Client: The target is gamma-glutamyl-hercynylcysteine sulfoxide hydrolase from Mycobacterium tuberculosis.

Target sequence: MCRHLGWLGAQVAVSSLVLDPPQGLRVQSYAPRRQKHGLMNADGWGVGFFDGAIPRRWRSAAPLWGDTSFHSVAPALRSHCILAAVRSATVGMPIEVSATPPFTDGHWLLAHNGVVDRAVLPAGPAAESVCDSAILAATIFAHGLDALGDTIVKVGAADPNARLNILAANGSRLIATTWGDTLSILRRADGVVLASEPYDDDSGWGDVPDRHLVEVTQKGVTLTALDRAKGPR

Starting nanobody, numbered sequentially: ELQLVESGGGLVQAGGSLTVSCAASGFTYSNTLEHWSRQAPGKERELVATIETFDYIVYADTVKGRFTISRDNAKNTLYLQMNSLKPEDTAMYYCARSVYSGKLRDYWGQGTQVTVSG

A model of the two together, with the target as the first chain:
Amino acid sequence: MCRHLGWLGAQVAVSSLVLDPPQGLRVQSYAPRRQKHGLMNADGWGVGFFDGAIPRRWRSAAPLWGDTSFHSVAPALRSHCILAAVRSATVGMPIEVSATPPFTDGHWLLAHNGVVDRAVLPAGPAAESVCDSAILAATIFAHGLDALGDTIVKVGAADPNARLNILAANGSRLIATTWGDTLSILRRADGVVLASEPYDDDSGWGDVPDRHLVEVTQKGVTLTALDRAKGPR
Amino acid sequence: ELQLVESGGGLVQAGGSLTVSCAASGFTYSNTLEHWSRQAPGKERELVATIETFDYIVYADTVKGRFTISRDNAKNTLYLQMNSLKPEDTAMYYCARSVYSGKLRDYWGQGTQVTVSG
Repeated sequence: MCRHLGWLGAQVAVSSLVLDPPQGLRVQSYAPRRQKHGLMNADGWGVGFFDGAIPRRWRSAAPLWGDTSFHSVAPALRSHCILAAVRSATVGMPIEVSATPPFTDGHWLLAHNGVVDRAVLPAGPAAESVCDSAILAATIFAHGLDALGDTIVKVGAADPNARLNILAANGSRLIATTWGDTLSILRRADGVVLASEPYDDDSGWGDVPDRHLVEVTQKGVTLTALDRAKGPR
Repeated sequence: ELQLVESGGGLVQAGGSLTVSCAASGFTYSNTLEHWSRQAPGKERELVATIETFDYIVYADTVKGRFTISRDNAKNTLYLQMNSLKPEDTAMYYCARSVYSGKLRDYWGQGTQVTVSG
């Protein structure tokens, strides 16, 4: 289980999304308001941001709330597209930088909020870690992000207990799914935020229904219902 | 060896005030998350107030404007000043400290009872 946040819009500082909001990811690392499983997200943090079309990552396996380097540097990191996350590791998974979102294929950044049985995932795609979220990320990257909805439906059919909230970014698009956990949207004058939960009490936050795909581009925001997996017969 | 001990609980009338405190001993770590949580009978434990390494403070919505968390690092003591108390504030109040030193460890006190008559 984790909390994640995506931004697409004007150039903004990472701190303005993660530290400055009264219930931002810093606070969500120890006091999330909408988290259904676990009390803290203290098993690492990551910030992905785009330098033009090039994804860059800054990650740690330590808790976000006490990181003095993050507090010093985050105001100076500015980007038009940001993906940030705080991690709560599933029992038995490694706590290490390679298991910390966001994951990448060199073009996309991706975070997974949830849990999945690794046995239902294909063995072929190379993953950054043995943790379930990293293997899921490798599976999604191998199928491509245009197929994200279909991939999540198939994985959810193979593991009925899975929680498969995905957030991915490529510098010009955000794509997300809801599958067993929360996601909220804030449309600002300068861009769009997708977040596991609102980072403030702005009345403009809206909730995404469960089992949906969300896409954000310069053209706007679209929501598409995810169908149940079609089985044989 | 590492201990958190709450004190200052008791019976108070609705509308009254009370301060609870938490003395810490044996802690040498500087990078901590400190908080007060409470548990009413038959309810889950809920977070009341936090103070983190950079002195950033968060309150539960149910206590905002009425409760104040503070700490005295010289005495290694955490405080919760509770004003405008309501019967629904009746609970066992626990202090806690989350400490990271290569691994996250949580320490909890035994609790102090606060009862608000109304």

Consultant: All structures and outcomes here are predicted rather than measured, so real binding may differ.

Client: What happens with E52V, F54Y and Y100L in the binder?

Consultant: The candidate ranks far worse and has no reliable pose. Valine cannot keep E52's salt bridge to target R26, a plausible cost, but the aromatic residues meeting the target around G66 and P63 change too.

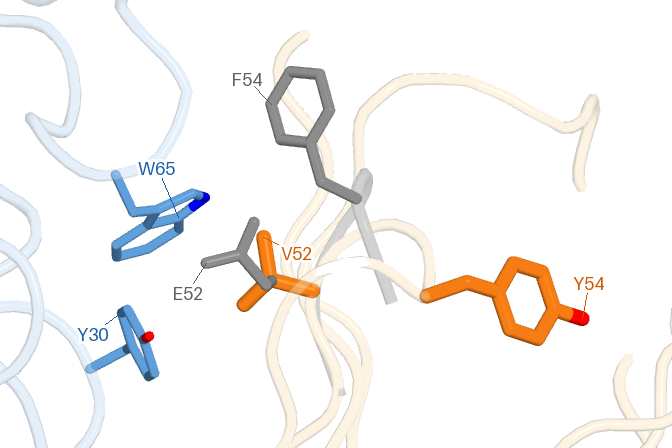
F54Y and E52V near target Y30 and W65, with the old binder overlaid on the new pose, old side chains gray, new ones orange and target residues blue. Dashes in these pictures mark polar contacts in a single prediction; the text counts only contacts that most of the models share.

Client: What about Y56L in CDR2?

Consultant: It comes out ahead in the prediction and becomes the parent sequence. Leucine still rests against target R26, but gives up tyrosine's contact with target V27 and hydrogen bond to the target P22 backbone. Binder N31 also loses its bond to target G66. These losses don't explain the gain.

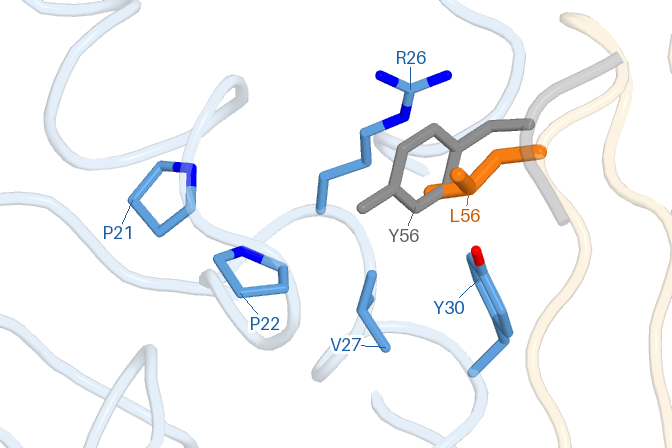
Y56L beside target P22, R26, V27 and Y30.

Client: And N31T with E52M?

Consultant: They underperform badly in silico, leaving the binder's placement uncertain. N31 only grazes target G66, so the likelier cause is neutral methionine removing the charge that pairs with target R26.

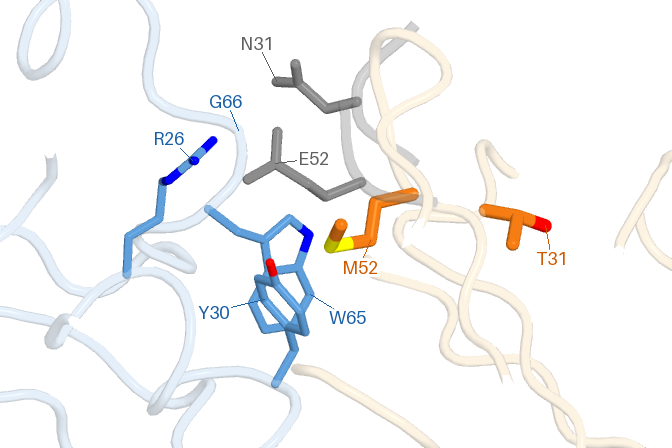
E52M and N31T with target R26, Y30, W65 and G66.

Client: How do V58T and L104V fare?

Consultant: They fall far behind in the prediction, with no dependable pose. In the parent sequence, V58 lies against target V27 and Y30, and L104 against target W65. One side chain turns polar and the other shrinks; either could matter.

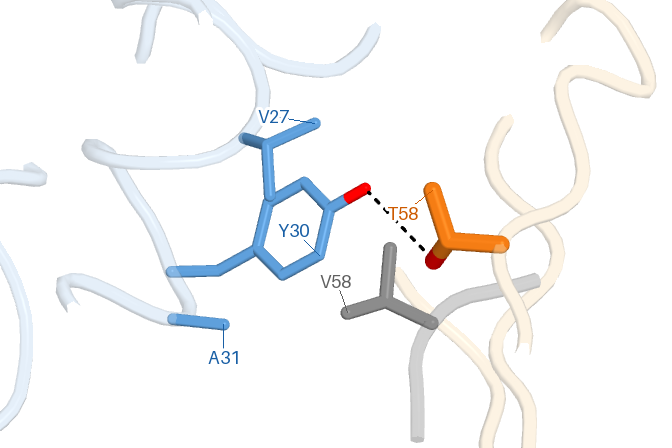
V58T near target V27, Y30 and A31.

Client: What about L33Y with V58M?

Consultant: That ranks far worse, and no convincing complex emerges. Binder L33 and V58 both meet target Y30, so larger side chains may crowd that ring.

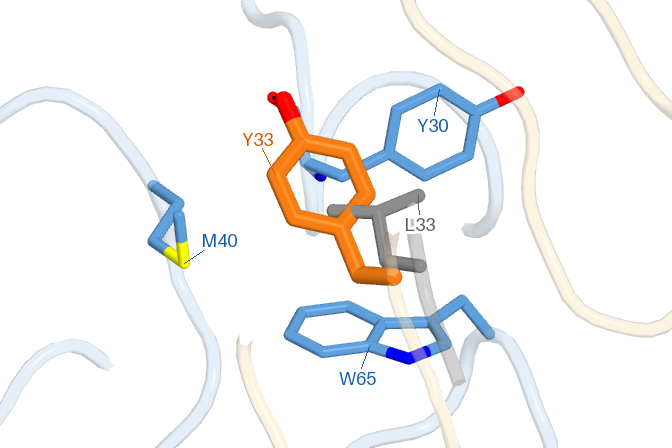
L33Y among target Y30, M40 and W65.

Client: And F54S, I57K and L104V?

Consultant: This candidate ranks slightly better and becomes the parent sequence. S54 trades phenylalanine's contacts with target G66, D67, T68 and H71 for a hydrogen bond to target R26. Binder position 104 shifts from target W65 to A42 and P63, and binder E52 gains a hydrogen bond to target Y30. K57 makes no lasting contact. No single substitution can take the credit.

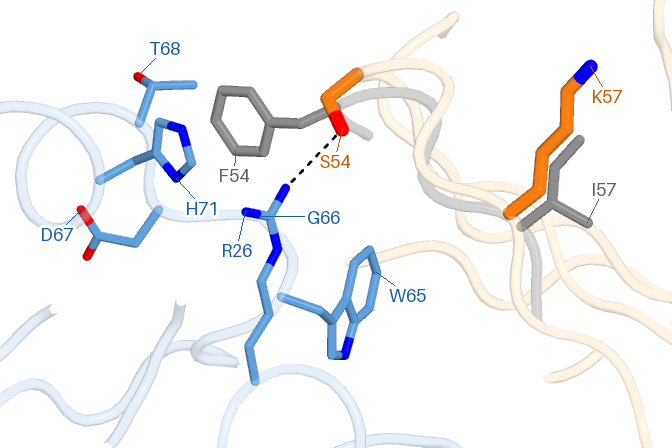
F54S and I57K with target R26, G66, D67, T68 and H71.

Client: What do S54F, L56Y and V104L do?

Consultant: Restoring these original residues underperforms in silico. F54 regains the patch around target G66 and L104 returns to target W65, but target Y30 loses its bond to binder E52 and its contact with binder V58. Engaging Y30 may be worth more than the recovered surface.

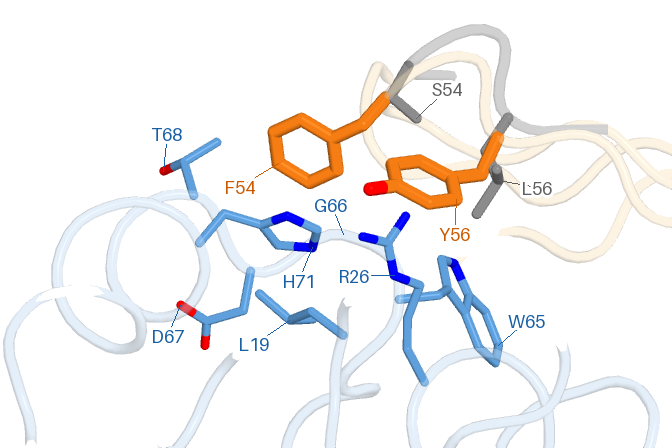
S54F and L56Y near target R26, G66, D67, T68 and H71.

Client: How about T32Y and Y100V?

Consultant: The pair ranks worse. Binder position 32 skims target W65 either way. V100 keeps target P63 and reaches W65 but loses A62, while binder V104 leaves target A42. Tyrosine's broad ring may cover this loop better.

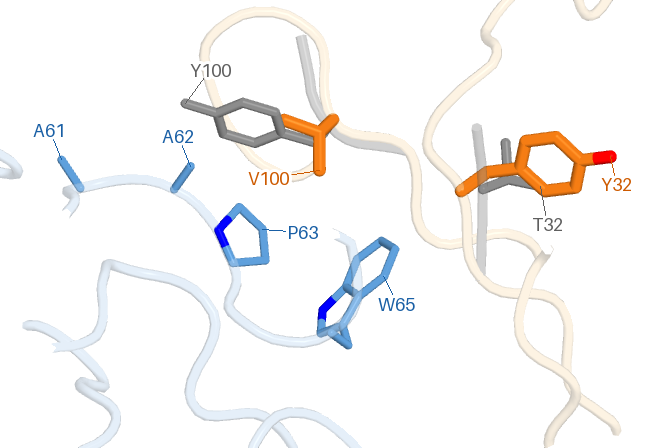
Y100V and T32Y beside target A61, A62, P63 and W65.

Client: And L33E, S54Q and V58M?

Consultant: They come out far behind in the prediction, without a trustworthy pose. L33E puts a charge where leucine meets target Y30 and W65, and burying charge is usually costly, though the other substitutions may contribute.

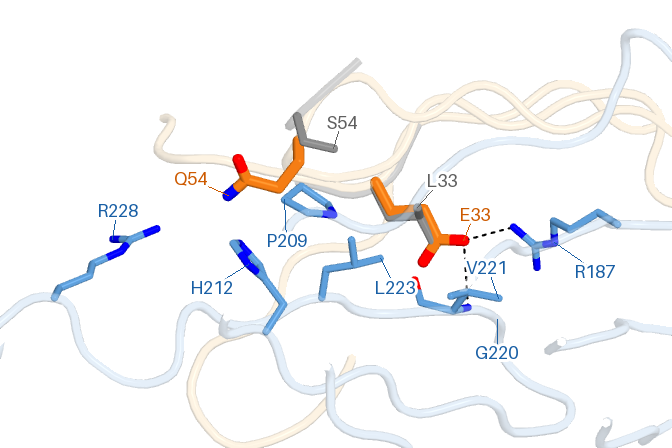
L33E and S54Q, with the old binder overlaid on the new pose, near target R187, P209, H212 and R228.

Client: What does T32Y do alone?

Consultant: It ranks about level, so the parent sequence stays. Y32 has no stable target contact, and the result points to Y100V as the liability in the earlier pair. Binder S54 loses its bond to target R26, suggesting that bond is dispensable.

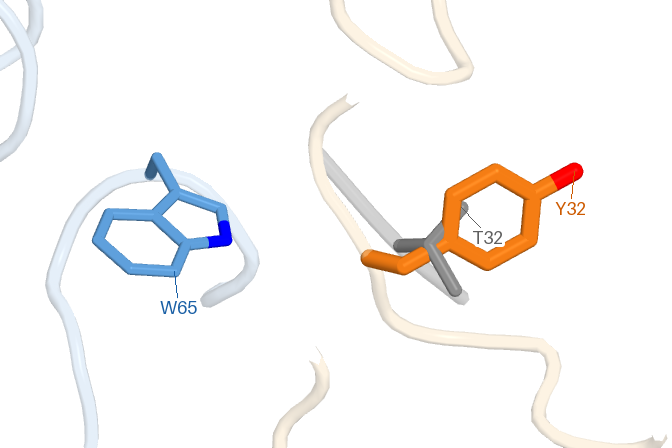
T32Y with target W65.

Client: And V58T alone?

Consultant: It underperforms in silico. Threonine is valine's size and still touches target V27 and Y30, but its hydroxyl probably suits this nonpolar patch less. Binder K64 also nears the similarly charged target R33, and binder V104 loses target A42.

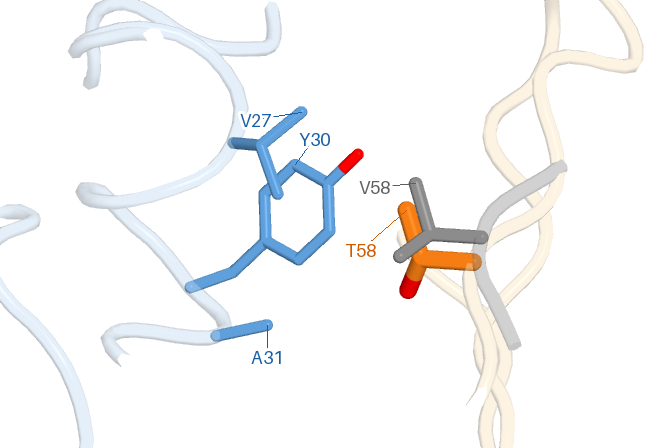
V58T beside target V27, Y30 and A31.

Client: What about L56E with D106V?

Consultant: The candidate ranks worse, although E56 forms a salt bridge with target R26 and V106 reaches target M40. Binder V58 loses target Y30, binder L47 moves from target A31 to Y30, and binder D61 approaches the acidic target D201. That rearrangement may outweigh the added charge pair.

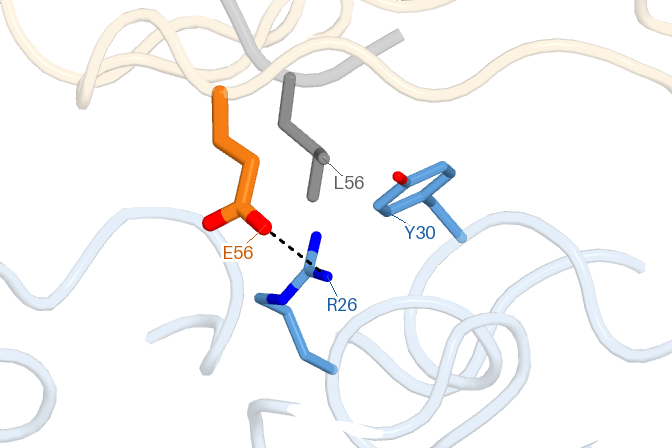
L56E near target R26 and Y30.

Client: How does K57L fare?

Consultant: It comes out behind in the prediction. Neither side chain holds a target contact, so the effect looks indirect. Binder L33, E52 and L56 gain packing, while S54 loses its bond to target R26 and V104 leaves target A42. The cause remains unclear.

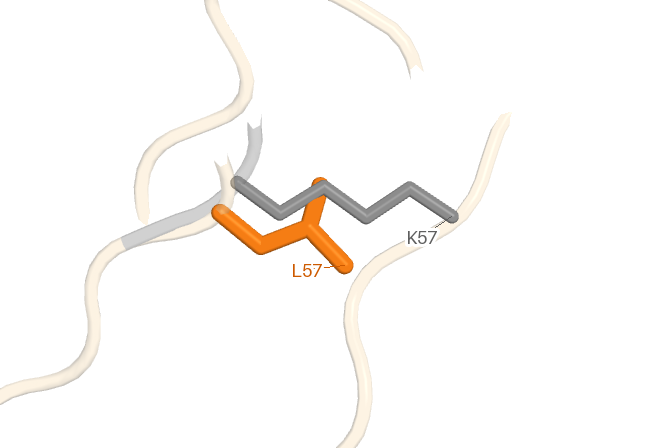
K57L, with no target residue near enough to draw.

Client: And T32E, D55G and L56F?

Consultant: Together they rank worse. F56 adds target V27 to its R26 contact, while binder positions 32 and 55 stay peripheral. The links from binder S54 to target R26 and binder V104 to target A42 disappear. A bulkier ring or a more flexible CDR2 could be responsible.

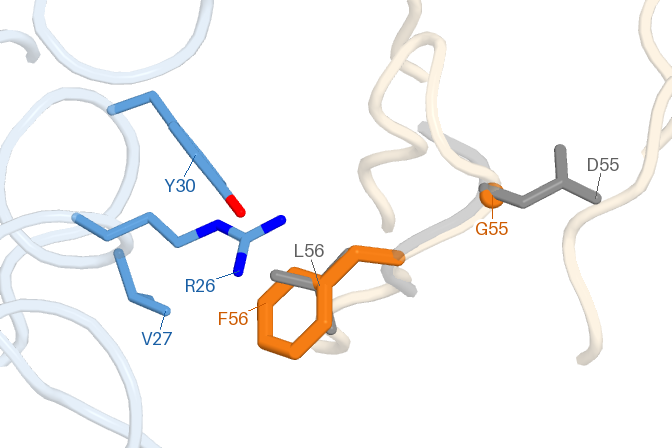
L56F and D55G with target R26, V27 and Y30.

Client: What about N31F, S54F and S101N?

Consultant: This set underperforms in silico. F31 gains target P63, W65 and G66, F54 covers the neighboring patch, and N101 stays unengaged. However, binder E52 loses target Y30 and binder V104 loses target A42. Both candidates restoring F54 break E52's hydrogen bond to that tyrosine, hinting that the ring shifts how the binder sits.

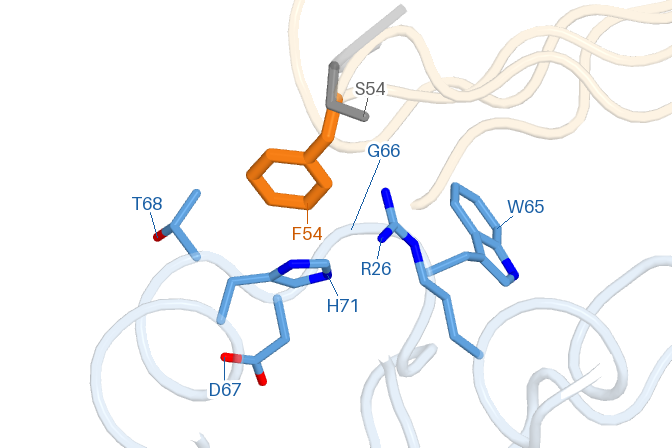
S54F beside target R26, G66, D67, T68 and H71.

Client: How do N31I, L56R and V58T do?

Consultant: They finish behind in the prediction. I31 touches target G66, R56 forms a salt bridge with target D20, and T58 hydrogen-bonds to target Y30. Yet R56 also sits near the positive target R26, where repulsion is plausible, and V58T is already unfavorable alone.

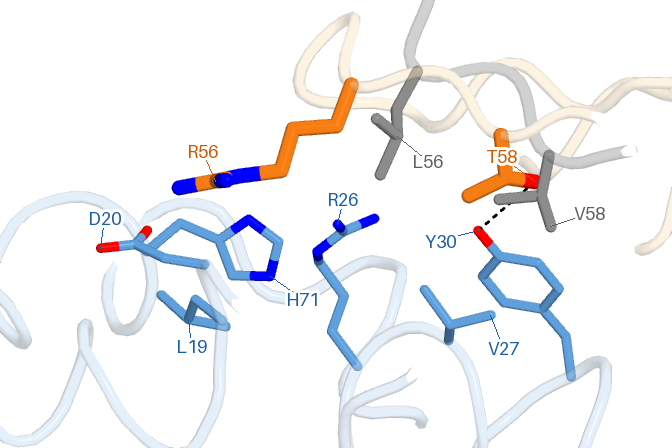
L56R and V58T among target D20, R26, V27 and Y30.

Client: And T32E with D106T?

Consultant: This candidate outperforms the parent sequence in silico and replaces it. Binder position 32 stops brushing target W65, and position 106 has no persistent contact before or after. The contacts don't explain the improvement, and neither substitution is tested alone.

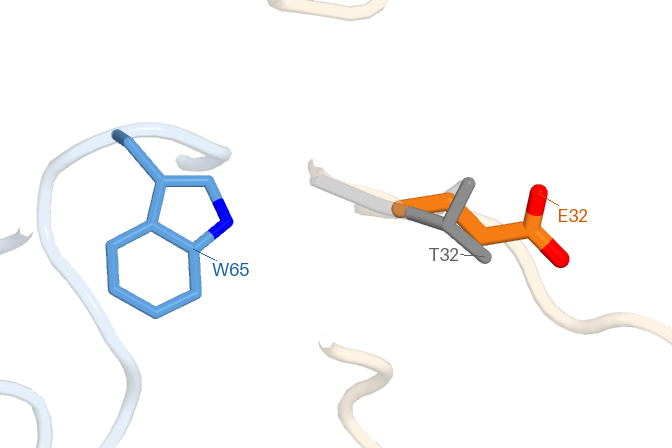
T32E with target W65.

Client: Which design is best overall?

Consultant: That one, carrying T32E, F54S, Y56L, I57K, L104V and D106T. It ranks far better than the start, with a confidently predicted interface.

Final sequence: ELQLVESGGGLVQAGGSLTVSCAASGFTYSNELEHWSRQAPGKERELVATIETSDLKVYADTVKGRFTISRDNAKNTLYLQMNSLKPEDTAMYYCARSVYSGKVRTYWGQGTQVTVSG

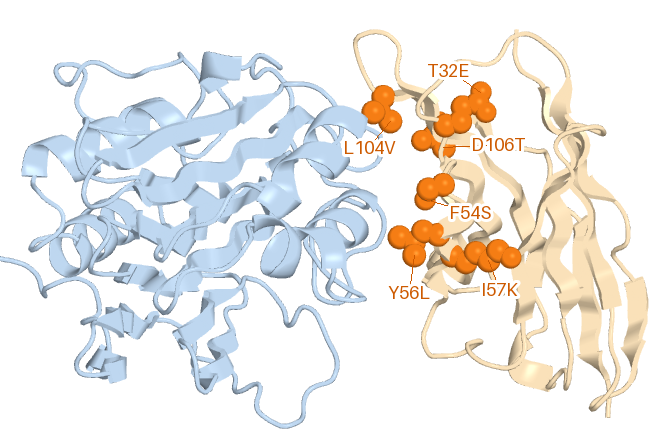
The whole final complex, with the target pale blue, the binder pale orange and side chains that differ from the start as orange spheres.

Client: What does this target want from a binder?

Consultant: The predictions favor a close fit around the target helix bearing R26, V27 and Y30. Glutamate at binder position 52 pairs with target R26 and hydrogen-bonds to Y30, supported by a small serine at 54 and leucine at 56. Compact nonpolar side chains appear to suit binder position 58, against target V27 and Y30, and position 33, against target Y30 and W65. Along the target's loops, the favored arrangement puts the binder's aromatic Y100 on target A62 and P63, and its V104 on target A42, P63 and W65.

The predictions argue against polar threonine at binder position 58 and leucine at 57. Less certainly, because those substitutions come in groups, they disfavor removing E52's charge, enlarging 33 or 58, charging 33 or 56, returning rings to 54 or 56, and shrinking Y100. Extra contacts often fail to improve the ranking when the existing fit at target Y30 or A42 is disturbed.